# Side-chain swaps in a nanobody against an Enterococcus PqqD family protein

A glutamate sat on a short loop between a strand and a helix of the target, a PqqD family protein from Enterococcus, placing a negative charge beside a largely hydrophobic surface.

Target sequence: MKLNKAISYEKLGNTIYLSSDEGIFLLENEVATYIFDLLTKEQTIKEIKLKVKEKFSHANELTKEGTDLFIENFLTDLSKRSIVC

Starting nanobody: QLQLVESGGGLVQPGGSLRLSCEASGFTFSNYTFGWYRQAPGKQRELVAFIDTDGNKIYADSVKGRFTISRDNAKNTVYLQMNSLRPEDTAIYYCATRRPGYFRRAGEFDYWGKGTPVTVSS

Predicted starting complex, target first:
Amino acid sequence: MKLNKAISYEKLGNTIYLSSDEGIFLLENEVATYIFDLLTKEQTIKEIKLKVKEKFSHANELTKEGTDLFIENFLTDLSKRSIVC
Amino acid sequence: QLQLVESGGGLVQPGGSLRLSCEASGFTFSNYTFGWYRQAPGKQRELVAFIDTDGNKIYADSVKGRFTISRDNAKNTVYLQMNSLRPEDTAIYYCATRRPGYFRRAGEFDYWGKGTPVTVSS
Repeated sequence: MKLNKAISYEKLGNTIYLSSDEGIFLLENEVATYIFDLLTKEQTIKEIKLKVKEKFSHANELTKEGTDLFIENFLTDLSKRSIVC
Repeated sequence: QLQLVESGGGLVQPGGSLRLSCEASGFTFSNYTFGWYRQAPGKQRELVAFIDTDGNKIYADSVKGRFTISRDNAKNTVYLQMNSLRPEDTAIYYCATRRPGYFRRAGEFDYWGKGTPVTVSS
């Protein structure tokens, strides 16, 4: 999966502002913005999970199980809105 | 319990200024995104201004250049400075907030204050 090429976005500090026909959306989380950056190239869900865990290995904000669930839910939300394909 | 209390509304003449305040309690203020909405009688509630956790700001076209949103994390307070007020700015003004989202619409909020009335009239 990767970003739909029709999506416009702008990174302002630690927040990504997405413009779509439905309006403006925000990604306000460090993990979410990292995943978004990964999706500028083709990724599998497994690759995303691995890279997120490696990038945030010293952060104790989420358990390994909680991290997988978060990634799955986030990617599903992006897919439902055609932000990824 | 999360609470938002607006203040600073009142009666003002056209061309005047008001400063609205929204004091927040019951949560970690700096982790929240805030907005000001207004609702005139018989109209839908509309977004006036939005400020994210990094201080990035969005304004409705109708208020750009006249209104300024700001936040003071030390005081747990969000402000709306309203200058060059017009009769069409007459409304009840609401403070609203939400937790930072992984993916949220800019005008989407979970918690609302009671509102503070603003009347701009001669």

That glutamate was Glu28, counting sequentially along each chain rather than by an antibody numbering scheme. All structures and binding outcomes here came from prediction, and none was measured. Each variant was built on the running best, initially the starting nanobody, and compared with it.

## Arg104Trp

In the binder's CDR3, Arg104 shared a backbone hydrogen bond with target Leu26. The predicted effect of tryptophan was negative. No reliable complex emerged, but the bulky ring may have disturbed this backbone pairing.

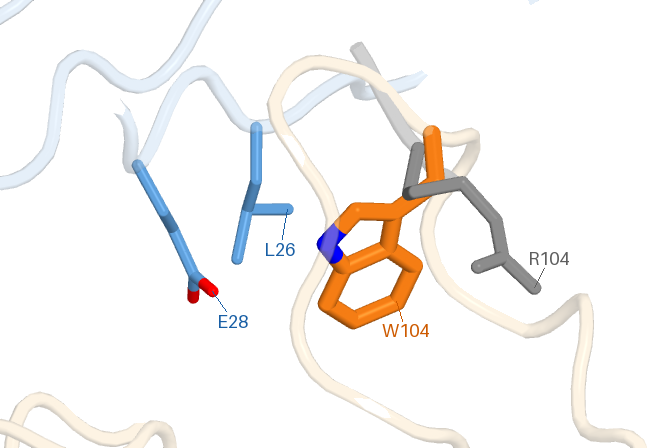
Arg104Trp, with the old side chain gray, the new one orange, and target Leu26 and Glu28 blue. In every panel, a dashed line is a polar contact in that particular model; the description keeps to bonds found in a majority of the models.

## Arg98Tyr

Arg98, also in CDR3, formed a salt bridge with target Glu28. A tyrosine here was expected to reduce affinity. Its placement was uncertain, though losing the charge pair was a likely cost.

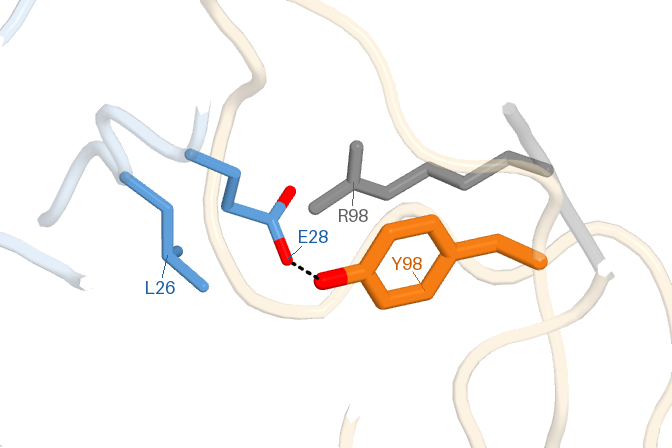
Arg98Tyr beside target Leu26 and Glu28.

## Asn56Met

Asn56 in CDR2 hydrogen-bonded to the backbone of target Leu12 and rested against that residue and Tyr17. Methionine came out behind in the prediction. The binding geometry was unresolved; perhaps this spot suited a short amide better than a long nonpolar chain.

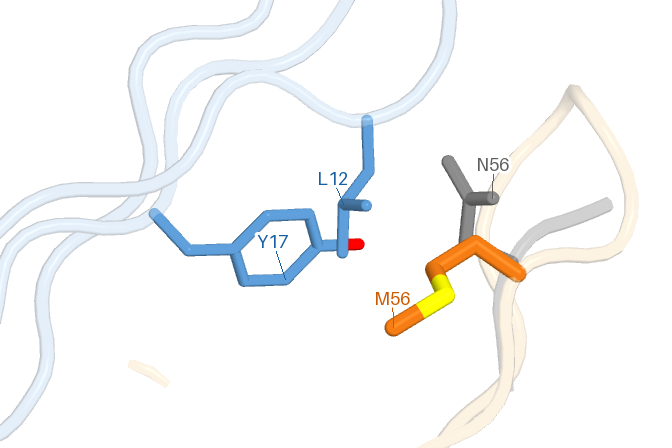
Asn56Met near target Leu12 and Tyr17.

## Asp52Asn

CDR2's Asp52 made a hydrogen bond to target Tyr17. Swapping it for asparagine was predicted to weaken binding. There was no dependable structure to inspect, but a neutral amide may have accepted the tyrosine's hydrogen bond less well than a carboxylate.

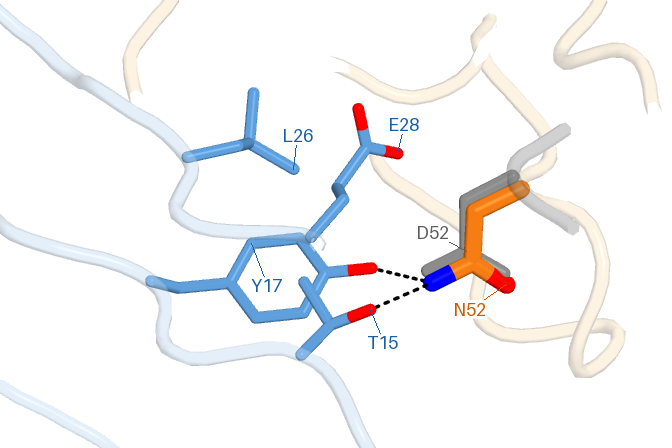
Asp52Asn with target Thr15, Tyr17, Leu26 and Glu28.

## Tyr102Met

Tyr102 in CDR3 lay against target Asn29 and the helix residues Ala32, Phe70 and Phe74. Methionine was expected to enhance affinity, and this variant became the running best. The new side chain traded Phe70 for Val31, while binder Gly101 gained a backbone hydrogen bond with target Asn29. A flexible hydrophobic chain probably let the loop settle more snugly than the rigid ring had.

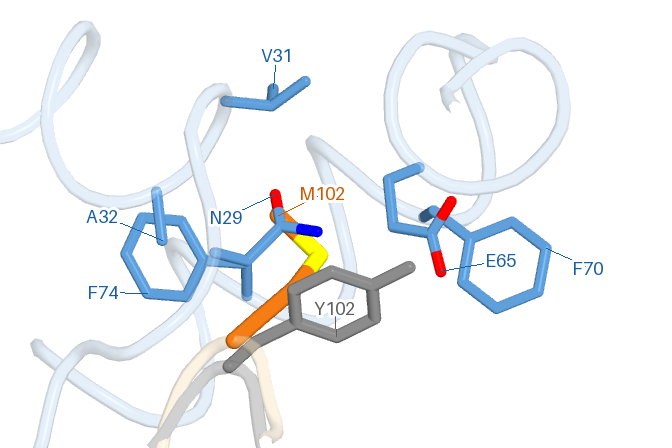
Tyr102Met among target Asn29, Val31, Ala32, Glu65, Phe70 and Phe74.

## Asn56Ser and Pro100Arg

Binder Asn56 now touched only target Leu12, and Pro100 in CDR3 leaned on target Glu28. With serine and arginine in their places, the predicted effect was strongly negative. The nanobody could not be placed reliably. Losing proline's rigidity may have loosened the loop, but neither swap could be blamed alone.

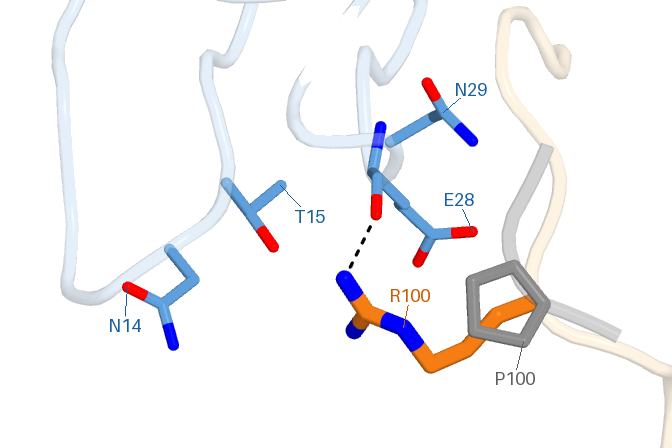
Pro100Arg near target Asn14, Thr15, Glu28 and Asn29.

## Asp52Tyr

Binder Asp52, still hydrogen-bonded to target Tyr17, was next replaced by tyrosine. This variant fell far behind in the prediction and yielded no trustworthy arrangement. Like asparagine, tyrosine removed the charge, and its bulk may have added crowding.

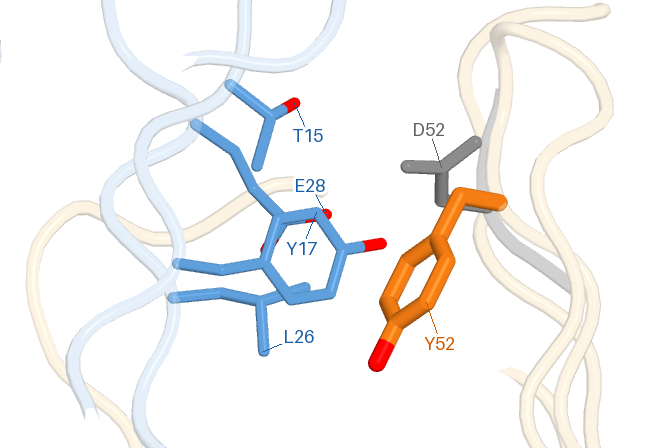
Asp52Tyr laid onto the earlier design's pose, with target Thr15, Tyr17, Leu26 and Glu28.

## Gly101Tyr

Gly101 in CDR3 used its backbone to hydrogen-bond with target Glu28 and Asn29. Tyrosine was expected to hurt badly. Its contacts remained uncertain, but such a close approach plausibly depended on glycine's small size and backbone freedom.

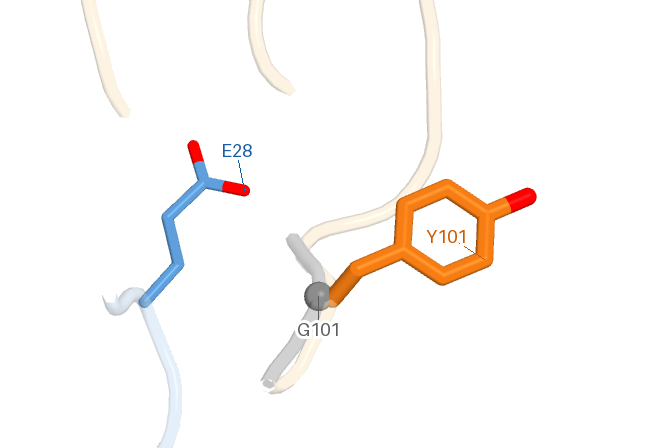
Gly101Tyr beside target Glu28.

## Ala106Leu

Ala106 in CDR3 touched target Ile24 and paired with its backbone. Leucine was predicted to strengthen binding and joined Met102 in the running best. It kept both interactions and also reached target Leu26, probably burying more of the strand's hydrophobic face than a methyl group could.

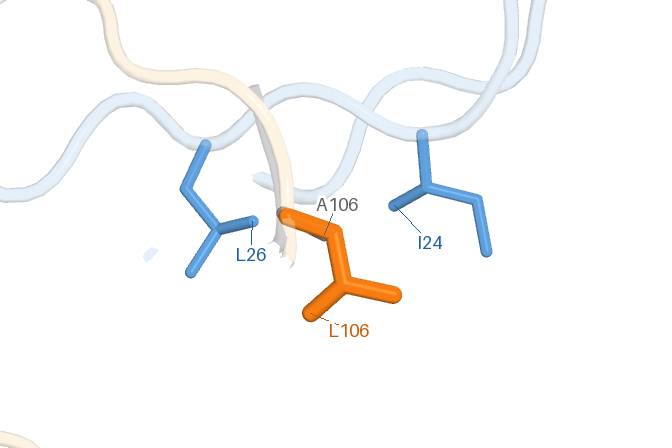
Ala106Leu with target Ile24 and Leu26.

## Met102Lys and Arg104Leu

Binder Met102 now contacted target Asn29, Val31, Ala32, Glu65 and Phe74, while binder Arg104 held its backbone bond to target Leu26. Swapping them for lysine and leucine was expected to reduce affinity sharply. No credible complex resulted. A charge among hydrophobic residues may have been costly, although the swap at 104 could also have contributed.

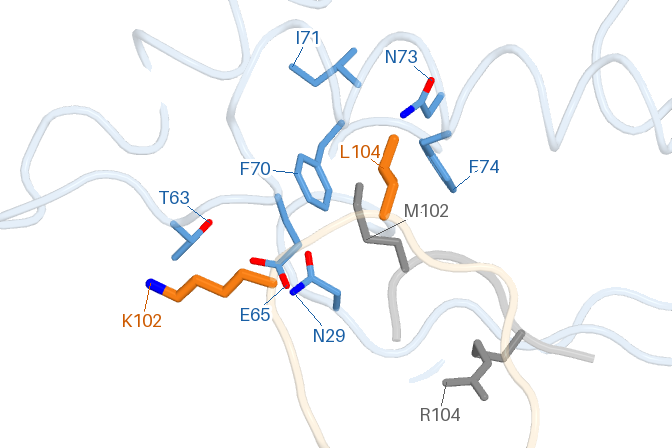
Met102Lys and Arg104Leu laid onto the earlier design's pose, with target residues including Asn29, Glu65, Phe70 and Phe74.

## Arg98Tyr alongside Met102 and Leu106

Binder Arg98 still formed its salt bridge with target Glu28 when tyrosine was tried again. The predicted effect was heavily negative. Tyrosine touched Glu28 and hydrogen-bonded to it, but binder Asp52, Asp54 and Gly101 lost hydrogen bonds to target Tyr17, Asn14 and Glu28, respectively. A neutral bond apparently could not replace the charge pair, and the ring may have displaced neighboring loops.

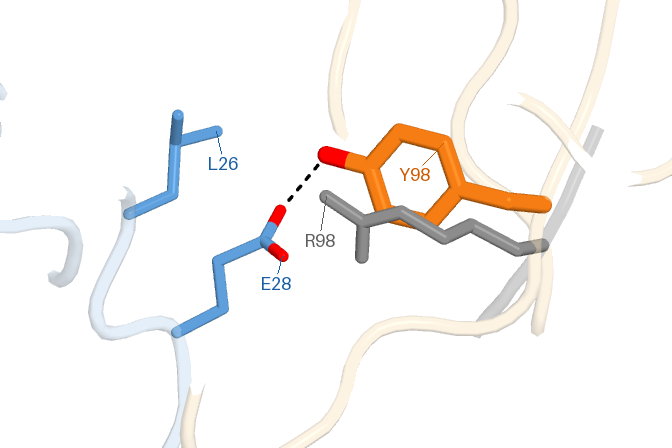
Arg98Tyr with target Leu26 and Glu28.

## Phe103Asn

Phe103 in CDR3 occupied a pocket lined by target Phe25, Leu27, Phe74, Asp77, Leu78, Arg81 and Ile83. Asparagine was predicted to weaken binding greatly. It hydrogen-bonded to Arg81 but packed against only Leu27 and Phe74, and binder Met102 lost target Val31. The polar bonds seemingly did not compensate for an underfilled hydrophobic pocket.

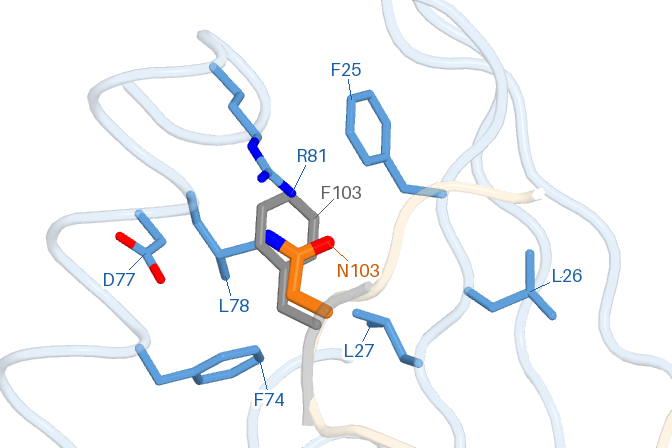
Phe103Asn amid target residues including Leu27, Phe74 and Arg81.

## Arg98Tyr and Leu106Met

Binder Arg98 paired with target Glu28, and binder Leu106 covered target Ile24 and Leu26. Tyrosine and methionine together came out far behind in the prediction. Tyr98 again hydrogen-bonded to Glu28, while Met106 kept Ile24 but lost Leu26. In CDR2, Phe50 and Asp52 lost their interactions with target Tyr17, as did Asp54 with target Asn14. Arg98Tyr alone had fared similarly, so methionine's share was unclear.

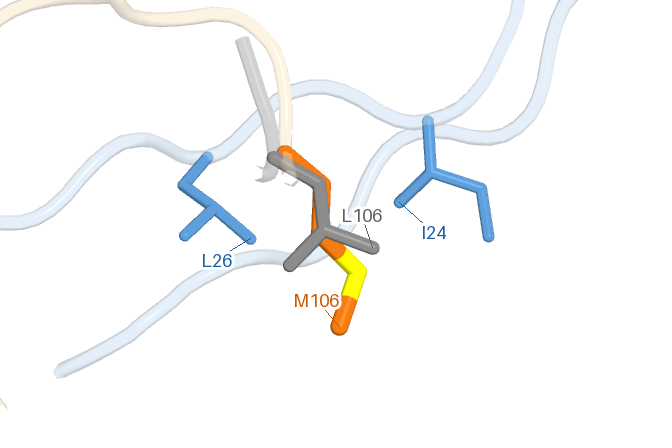
Leu106Met beside target Ile24 and Leu26.

## Arg105Lys

Arg105 in CDR3 hydrogen-bonded to the backbone of target Glu22 and lay on Phe25, near the target's similarly charged Arg81. Lysine left predicted binding essentially unchanged, so arginine stayed. The shorter residue kept both contacts and avoided Arg81, suggesting that either long, positive side chain could serve.

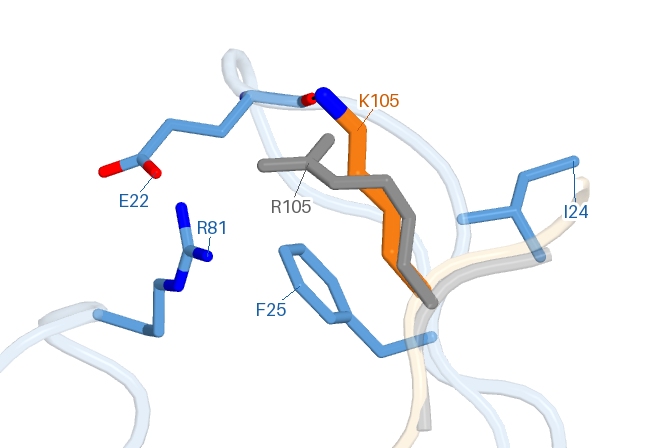
Arg105Lys with target Glu22, Ile24, Phe25 and Arg81.

## Phe103Tyr

This swap added a hydroxyl to binder Phe103, in its pocket between the target's strand and helix. It was expected to hurt considerably. Tyrosine reached target Leu18 but lost Phe74 and Asp77, and binder Met102 lost target Val31 and Glu65. The pocket probably tolerated the extra length and polarity poorly.

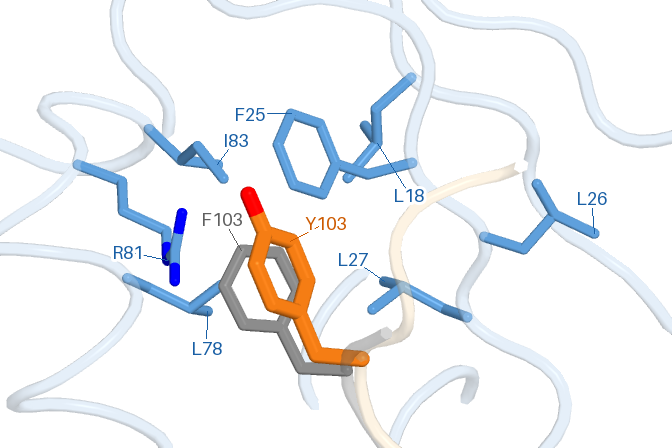
Phe103Tyr among target residues including Leu18, Phe25, Leu27 and Leu78.

## Thr33Val and Phe103Leu

Thr33 in CDR1 by now only grazed target Glu28, whereas binder Phe103 still filled its pocket. With valine and leucine in their places, the variant came out ahead in the prediction and became the running best. Val33 remained marginal, Leu103 kept every pocket contact except target Arg81, and binder Arg105 gained a salt bridge with target Glu22. Leucine may have fitted more comfortably while staying nonpolar, but neither swap was tested alone.

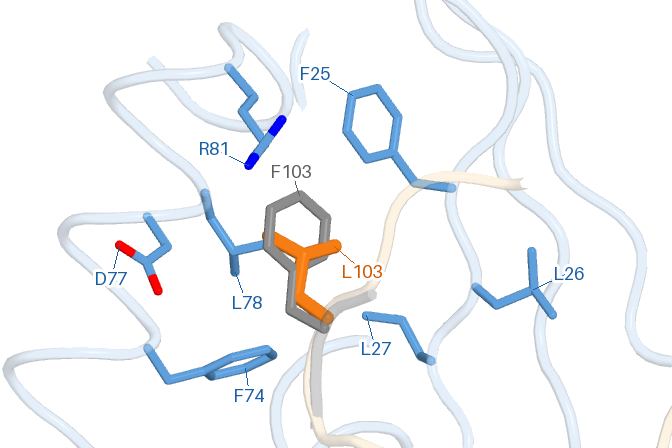
Phe103Leu amid target residues including Phe25, Leu27, Phe74 and Leu78.

## The design with Thr33Val, Tyr102Met, Phe103Leu and Ala106Leu

The best design overall carried these four swaps and came out far ahead of the start in the prediction, with a confidently modelled interface.

Final nanobody: QLQLVESGGGLVQPGGSLRLSCEASGFTFSNYVFGWYRQAPGKQRELVAFIDTDGNKIYADSVKGRFTISRDNAKNTVYLQMNSLRPEDTAIYYCATRRPGMLRRLGEFDYWGKGTPVTVSS

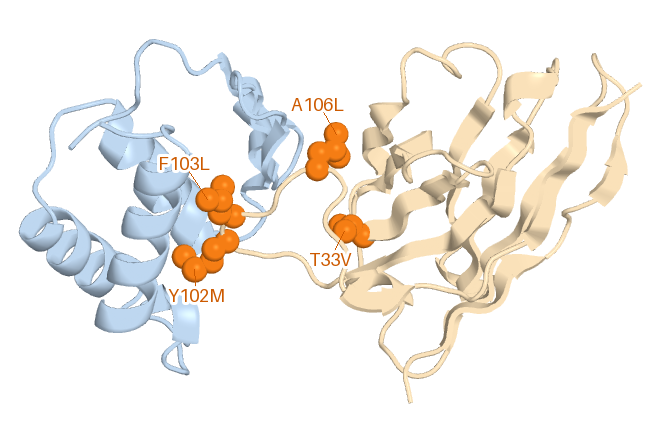
The whole final complex, with the target pale blue, the binder pale orange and the changed side chains as orange spheres.

## What this target wanted from a binder

The predictions favored a CDR3 that paired its backbone with target Ile24, Leu26 and Glu28 through binder positions 106, 104 and 101. Around that pairing they preferred nonpolar side chains: methionine at 102 against the helices, leucine at 106 over the strand, and leucine at 103 in the pocket, tested only alongside Val33.

Among polar contacts, they favored binder Arg98 opposite target Glu28, binder Asp52 opposite target Tyr17, and either arginine or lysine at 105. They disfavored tyrosine at 98 or 101, loss of the carboxylate at 52, polar groups at 103, methionine at 56 and tryptophan at 104. The case for keeping Pro100 and avoiding charge at 102 was less certain, because it rested on paired swaps.